# Refining a nanobody against tropinone reductase-like 3

The target is tropinone reductase-like 3, from Mesangiospermae.

Target sequence: MYQMHNRGRIWLTRPFRKLDVIVSNAAVNPTVATILETKEQTLDKLWDINVKAAILLLQDAAPYLQKGSSVVIISSIAAYRPPASMGMYGVTKTALLGLTKALAAEMAPNTRVNCVAPSFVPTHFAKFITGDANLRREFEAKTLLSRLGTTQDMAAATAYLASDDAAYVTRETLVVAGGMQSRL

Starting nanobody, numbered sequentially along the chain: QVQLVESGGGPVEAGGSLRLSCAASGRTESIKVMAWFRQAPGKEREFLSVLIWALDLPSIADSVKGRFTMSRDPAKITVYLQMNGLKPEDTAVYYCAAITSDNLENPGDPSRYDDWGQGTQVTVSS

Backbone model:
Amino acid sequence: MYQMHNRGRIWLTRPFRKLDVIVSNAAVNPTVATILETKEQTLDKLWDINVKAAILLLQDAAPYLQKGSSVVIISSIAAYRPPASMGMYGVTKTALLGLTKALAAEMAPNTRVNCVAPSFVPTHFAKFITGDANLRREFEAKTLLSRLGTTQDMAAATAYLASDDAAYVTRETLVVAGGMQSRL
Amino acid sequence: QVQLVESGGGPVEAGGSLRLSCAASGRTESIKVMAWFRQAPGKEREFLSVLIWALDLPSIADSVKGRFTMSRDPAKITVYLQMNGLKPEDTAVYYCAAITSDNLENPGDPSRYDDWGQGTQVTVSS
Repeated sequence: MYQMHNRGRIWLTRPFRKLDVIVSNAAVNPTVATILETKEQTLDKLWDINVKAAILLLQDAAPYLQKGSSVVIISSIAAYRPPASMGMYGVTKTALLGLTKALAAEMAPNTRVNCVAPSFVPTHFAKFITGDANLRREFEAKTLLSRLGTTQDMAAATAYLASDDAAYVTRETLVVAGGMQSRL
Repeated sequence: QVQLVESGGGPVEAGGSLRLSCAASGRTESIKVMAWFRQAPGKEREFLSVLIWALDLPSIADSVKGRFTMSRDPAKITVYLQMNGLKPEDTAVYYCAAITSDNLENPGDPSRYDDWGQGTQVTVSS
């Protein structure tokens, strides 16, 4: 059974309850502005949506997290390589890496906390890229696996981190980018 | 709402080059895509190129591939169309367009674009 939260998504397992939480911020559109010219309203909105909302969601979920639970925070490869003219978006995604580390320490040993950093294009861009053969080829050329990432690629990585197969994994970020350059 | 201003058009001889600019202003934080189109006399608006801003992902239409390239200056929120090897059939009004909504489908369809520049005339003489 799934419980939808207006700032993200919460997944609840029903029988013999073991609550796992997946925090997704993929709904936030990137903004185009240099950091030095970003208006205060835009700074506030990016921070509220990308960072504060994730924290508030986890505060709401924390009382229901039982021993052996797992939290997966969704960031972006932009956390490692902020896009030009979208630096502030990248800063907010970097903040989620820090949040992962801090919460992993705070919630141990009861709850593991990890992050997925995708290059997968959010659904609203995916149709645009797949609708144009030239855009598709250009994007695929940026990956070692020569293909667009899918929602199934992200779901599989998230499921692994949420599962008992990842029982010794906490405070980590898994880049799911088909080999697209992210860490320097 | 985004304001788009094209510049750099004008007369040019066949075989010559021009570089068009399109500067964006206003609510530029909402820009997702920028594109170039052109419209020759008596013809429908033709898609030339598109750039997905978040991904720095450009694409050029097959009809002008090899002669035209699209680029940007992210500090100025400006896109460029470099046009080389110009031919008389390239004579047209060239338009810059932007998508600022979540309606991101079919980059070649002019109806998907929310904001348009006024256009700049390119005239290629023989």

All structures and outcomes here come from computational prediction, and none is measured.

## Variant 1

Problem: With Pro58 to Met in CDR2, does the nanobody still hold onto the target as well as the starting design?

Solution: Yes, and it is predicted to hold far better, becoming the incumbent, or best design so far. Both proline and methionine only graze target Leu135 and Glu138, and binder Ile52 loses its contact with Leu135. These contacts do not explain the gain, though removing proline may relax the backbone.

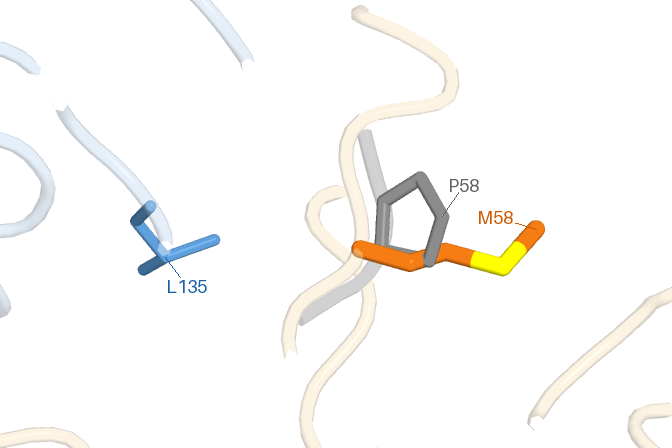
Pro58 to Met, with the old side chain gray, the new one orange and target Leu135 blue. The close-ups each come from a single predicted structure, whose polar contacts are dashed; the description keeps to bonds found in a majority of the models.

## Variant 2

Problem: Report the expected effect of Ser59 to Asn, in CDR2, on binding.

Solution: Binding is likely much impaired, so the incumbent stays. Asparagine still rests against target Asn134 and Leu135 and adds a hydrogen bond to Asp132. However, binder Ile60 and Asp62 lose their hydrogen bonds to target Asn134, suggesting that the larger side chain displaces the adjoining framework.

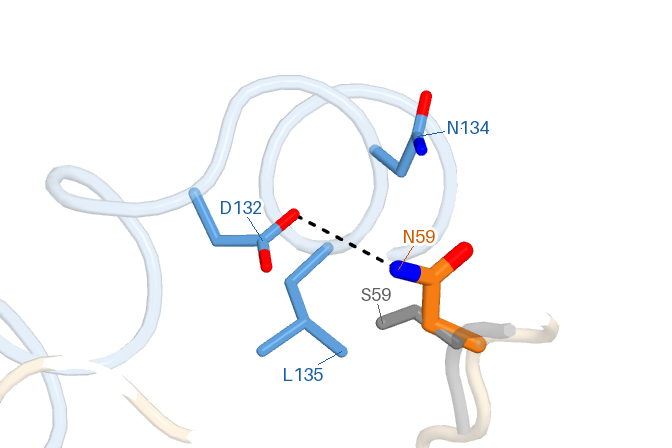
Ser59 to Asn, with target Asp132, Asn134 and Leu135.

## Variant 3

Problem: Is it true that Leu55 to Tyr, in CDR2, would leave binding unaffected?

Solution: Yes, predicted binding is essentially unaffected, and leucine stays. Tyrosine preserves the contact with target Phe139 and also reaches Phe125, but the extra aromatic contact brings no clear benefit.

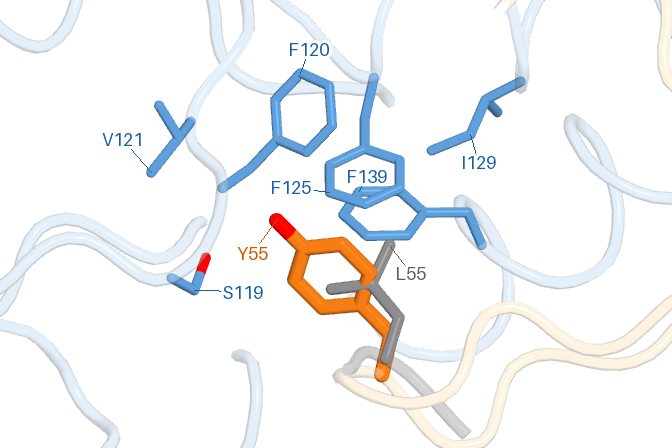
Leu55 to Tyr, with target residues including Phe125, Ile129 and Phe139.

## Variant 4

Problem: Is Trp53 to Lys, in CDR2, better, worse or the same as the incumbent for binding?

Solution: It is predicted to be worse and is dropped. Tryptophan lies against target Val32, Ser85 and Met86 and hydrogen-bonds to the Ala84 backbone, whereas lysine merely brushes Ser85. Binder Ile52 and Ala54 gain contacts, but Thr28 and Glu29 lose their hold on the target's Thr31–Val32 stretch. The broad ring probably helps seat CDR1 as well.

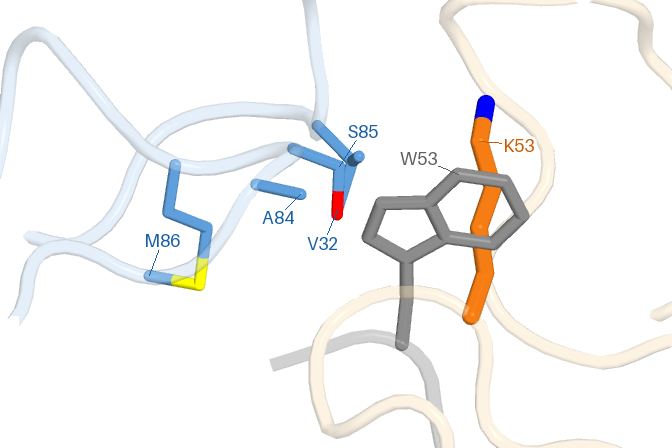
Trp53 to Lys, with target Val32, Ala84, Ser85 and Met86.

## Variant 5

Problem: Should Leu104 to Tyr, in CDR3, go into the affinity-maturation round?

Solution: No; it undermines predicted binding. Either side chain sits against target His124, Phe125 and Phe128, but binder Leu55 and Pro74 now lose contact with target Phe139 and Ala84, respectively. The bulkier ring may tilt the nanobody.

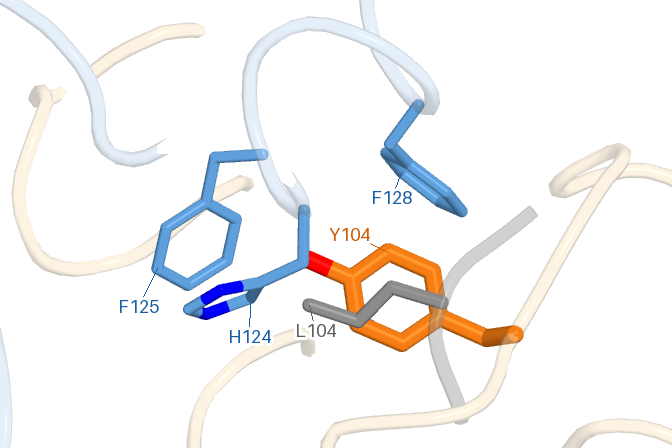
Leu104 to Tyr, with target His124, Phe125 and Phe128.

## Variant 6

Problem: If Leu55 to Ser were made in CDR2, would binding suffer?

Solution: Yes, modelled binding suffers, so leucine remains. Serine gives up target Phe139 and only skims Lys142, although binder Pro107 gains contact with target Gly131. Since tyrosine is tolerated, position 55 seems to need a sizeable nonpolar surface.

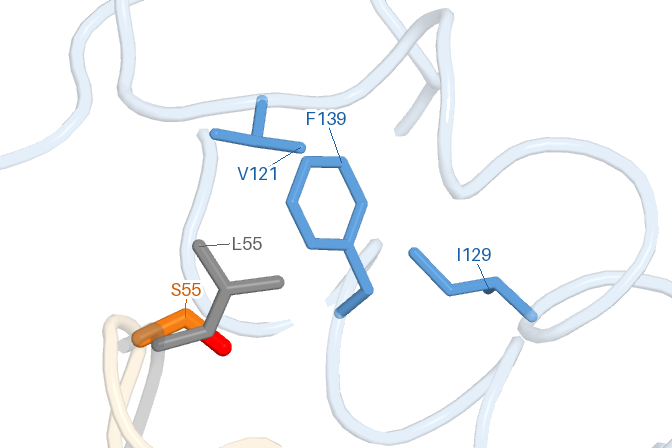
Leu55 to Ser, with target Val121, Ile129 and Phe139.

## Variant 7

Problem: With Asp56 to Glu in CDR2, does the nanobody hold on as well as before?

Solution: Yes, about as well in the prediction, and the incumbent stands. Aspartate hardly reaches target Lys142, while the longer glutamate forms a salt bridge with target Arg81 and a hydrogen bond to the Ala84 backbone. The cost of shedding water may offset these bonds.

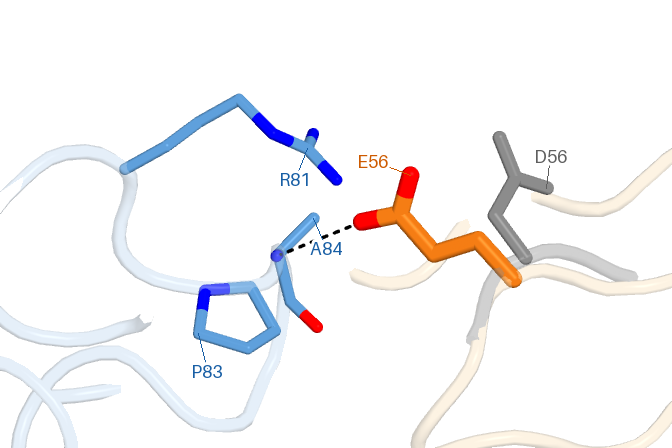
Asp56 to Glu, with target Arg81, Pro83 and Ala84.

## Variant 8

Problem: Report the expected outcome of Leu57 to Glu in CDR2 together with Asp102 to Phe in CDR3.

Solution: Predicted binding is severely impaired, and neither mutation is kept. In the incumbent, Leu57 nestles among target Ile129, Leu135, Glu138, Phe139 and Lys142, while Asp102 grazes target Asn29 and His124. The variant cannot be placed reliably. Burying a charge at position 57 is a plausible cause, but neither mutation is tested alone.

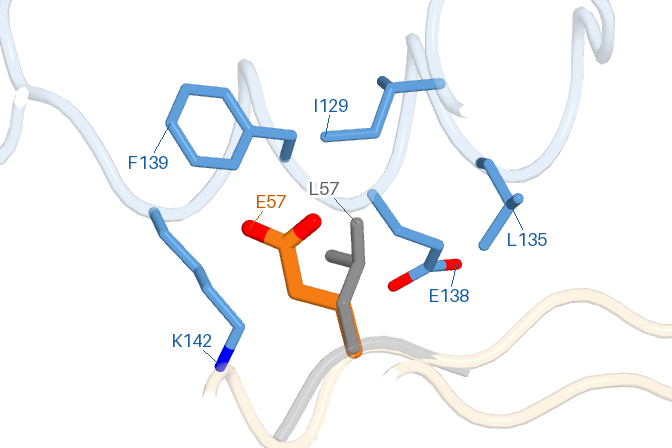
Leu57 to Glu laid onto the earlier design's pose, with target Ile129, Leu135, Glu138, Phe139 and Lys142.

## Variant 9

Problem: Is it true that Ile52 to Arg, in CDR2, would make no difference to binding?

Solution: No, computed binding drops sharply, and isoleucine stays. It lies against target Phe125, Phe128 and Ile129, a hydrophobic patch that probably cannot accommodate a long, charged side chain. The variant's position on the target is too uncertain to describe new contacts.

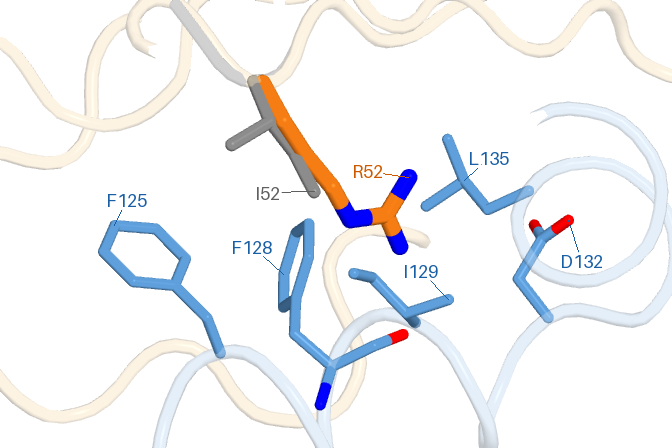
Ile52 to Arg laid onto the earlier design's pose, with target residues including Phe125, Phe128 and Ile129.

## Variant 10

Problem: Is Ser30 to Asp with Ile31 to Leu, both in CDR1, better, worse or the same as the incumbent?

Solution: It is predicted to bind better and becomes the incumbent. Serine has no consistent contact, whereas aspartate lightly touches target Pro30. Leucine, like isoleucine, rests on target Val32. The fit to this loop may improve, but neither mutation can be credited separately.

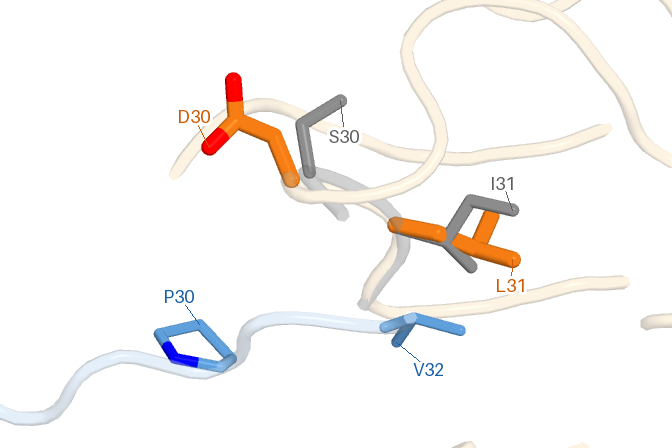
Ser30 to Asp and Ile31 to Leu, with target Pro30 and Val32.

## Variant 11

Problem: Should Leu55 to Arg in CDR2 and Glu105 to Gln in CDR3 go forward together?

Solution: No; they greatly weaken predicted binding, and no dependable arrangement of the complex emerges. In the incumbent, Leu55 meets target Phe139, while Glu105 only brushes target Lys127 and Phe128. A poorly tolerated charge at position 55 would fit the serine and tyrosine results, though the pairing leaves the cause open.

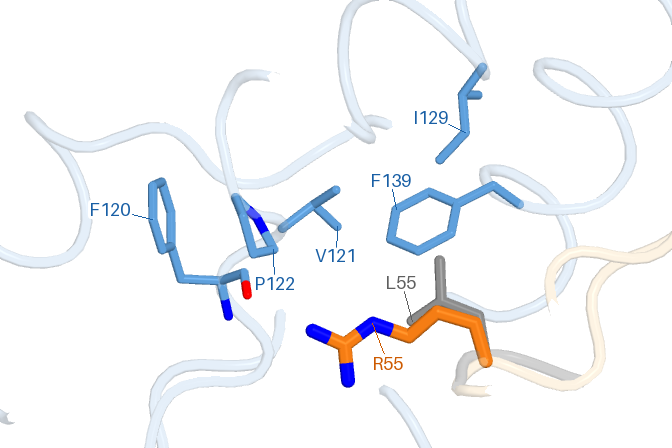
Leu55 to Arg laid onto the earlier design's pose, with target residues including Val121, Ile129 and Phe139.

## Variant 12

Problem: If Glu105 to Arg were made in CDR3, would binding suffer?

Solution: No, it is expected to hold steady, and the incumbent remains. Glutamate skims target Lys127 and Phe128, and arginine only Phe128. Tolerance of this reversal suggests that charge matters little here.

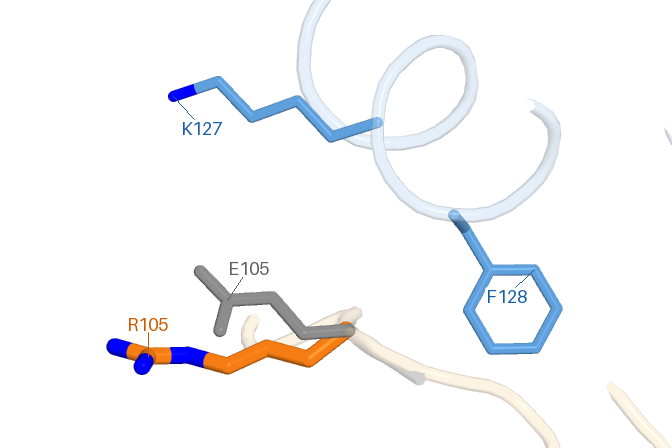
Glu105 to Arg, with target Lys127 and Phe128.

## Variant 13

Problem: With Asp30 to Asn in CDR1, does the nanobody grip the target as well as before?

Solution: Yes, the predicted grip is about the same, and aspartate stays. A glancing contact with target Pro30 gives way to one with Asn29, so the negative charge appears dispensable.

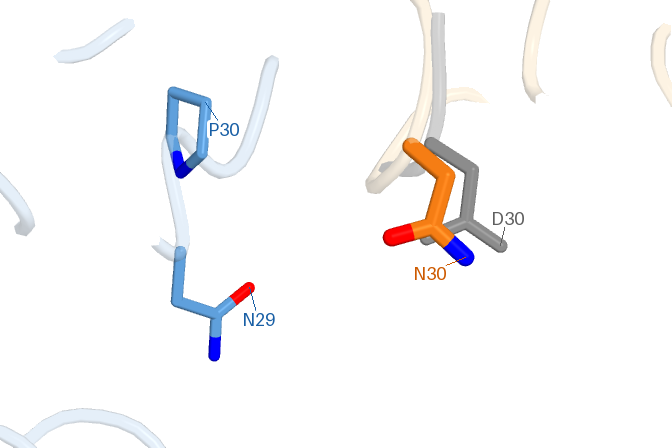
Asp30 to Asn, with target Asn29 and Pro30.

## Variant 14

Problem: Report the expected binding outcome of Glu105 to Gly, in CDR3.

Solution: Predicted binding improves, making this the incumbent. Glycine loses the faint contact with target Lys127 and still grazes Phe128, which does not explain the gain. Since arginine changes little, backbone flexibility is a likelier reason than removal of the negative charge.

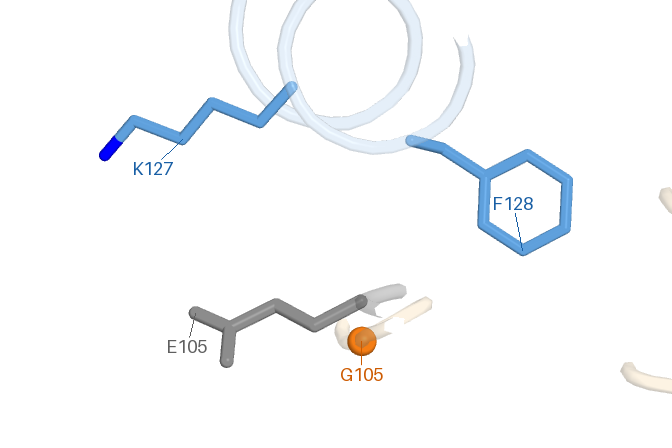
Glu105 to Gly, with target Lys127 and Phe128.

## Variant 15

Problem: Is it true that Asp56 to Val in CDR2, with Leu104 to Tyr in CDR3, would leave binding unaffected?

Solution: No, modelled binding falls steeply, and both are discarded. The incumbent's Asp56 backbone hydrogen-bonds to target Lys142, which valine scarcely reaches. Tyr104 still meets target His124, Phe125 and Phe128. Binder Lys32 loses target Phe125, while binder Ser59 gains a hydrogen bond to target Asp132. Tyr104 is unfavorable alone in an earlier incumbent and probably contributes, but valine's share is unknown.

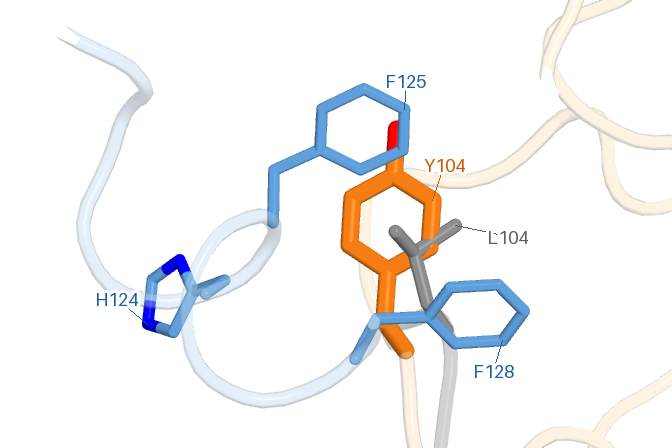
Leu104 to Tyr, with target His124, Phe125 and Phe128.

## The final design

The best design is variant 14, which carries Ser30 to Asp, Ile31 to Leu, Pro58 to Met and Glu105 to Gly. It is predicted to bind far better than the starting nanobody, with a confidently modelled interface.

Final sequence: QVQLVESGGGPVEAGGSLRLSCAASGRTEDLKVMAWFRQAPGKEREFLSVLIWALDLMSIADSVKGRFTMSRDPAKITVYLQMNGLKPEDTAVYYCAAITSDNLGNPGDPSRYDDWGQGTQVTVSS

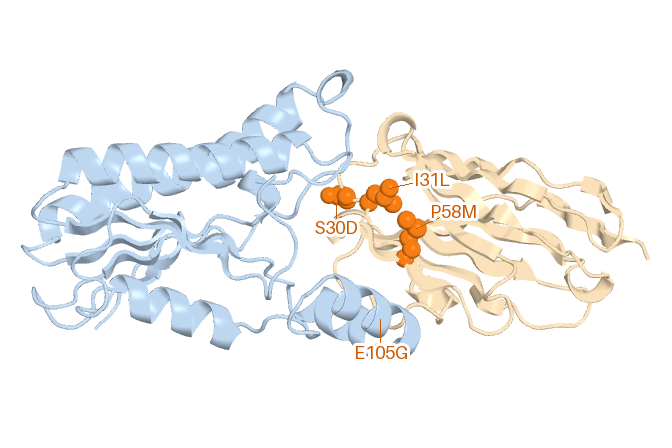
The final complex, with the target pale blue, the binder pale orange and side chains that differ from the start as orange spheres.

## What this target wants

The predictions favor hydrophobic side chains against the target's helices. Binder Ile52 and Leu104 cover target Phe125 and Phe128, while binder Leu55 and Leu57 meet Phe139. Position 55 accepts leucine or tyrosine, but position 104 prefers leucine.

At the target's loops, the favored design places a broad aromatic, Trp53, against target Val32 and Ser85, with binder Leu31 also on Val32 and Thr28 and Glu29 hydrogen-bonding to its backbone. A small Ser59 appears to preserve the binder framework's hydrogen bonds to target Asn134. Methionine at 58 and glycine at 105 are favored despite little direct contact.

The predictions argue against arginine at 52, lysine at 53, serine at 55, asparagine at 59 and tyrosine at 104. Charges at 55 and 57 also look risky, though both are tested only in pairs. Extra hydrogen bonds or salt bridges do not by themselves ensure better predicted binding.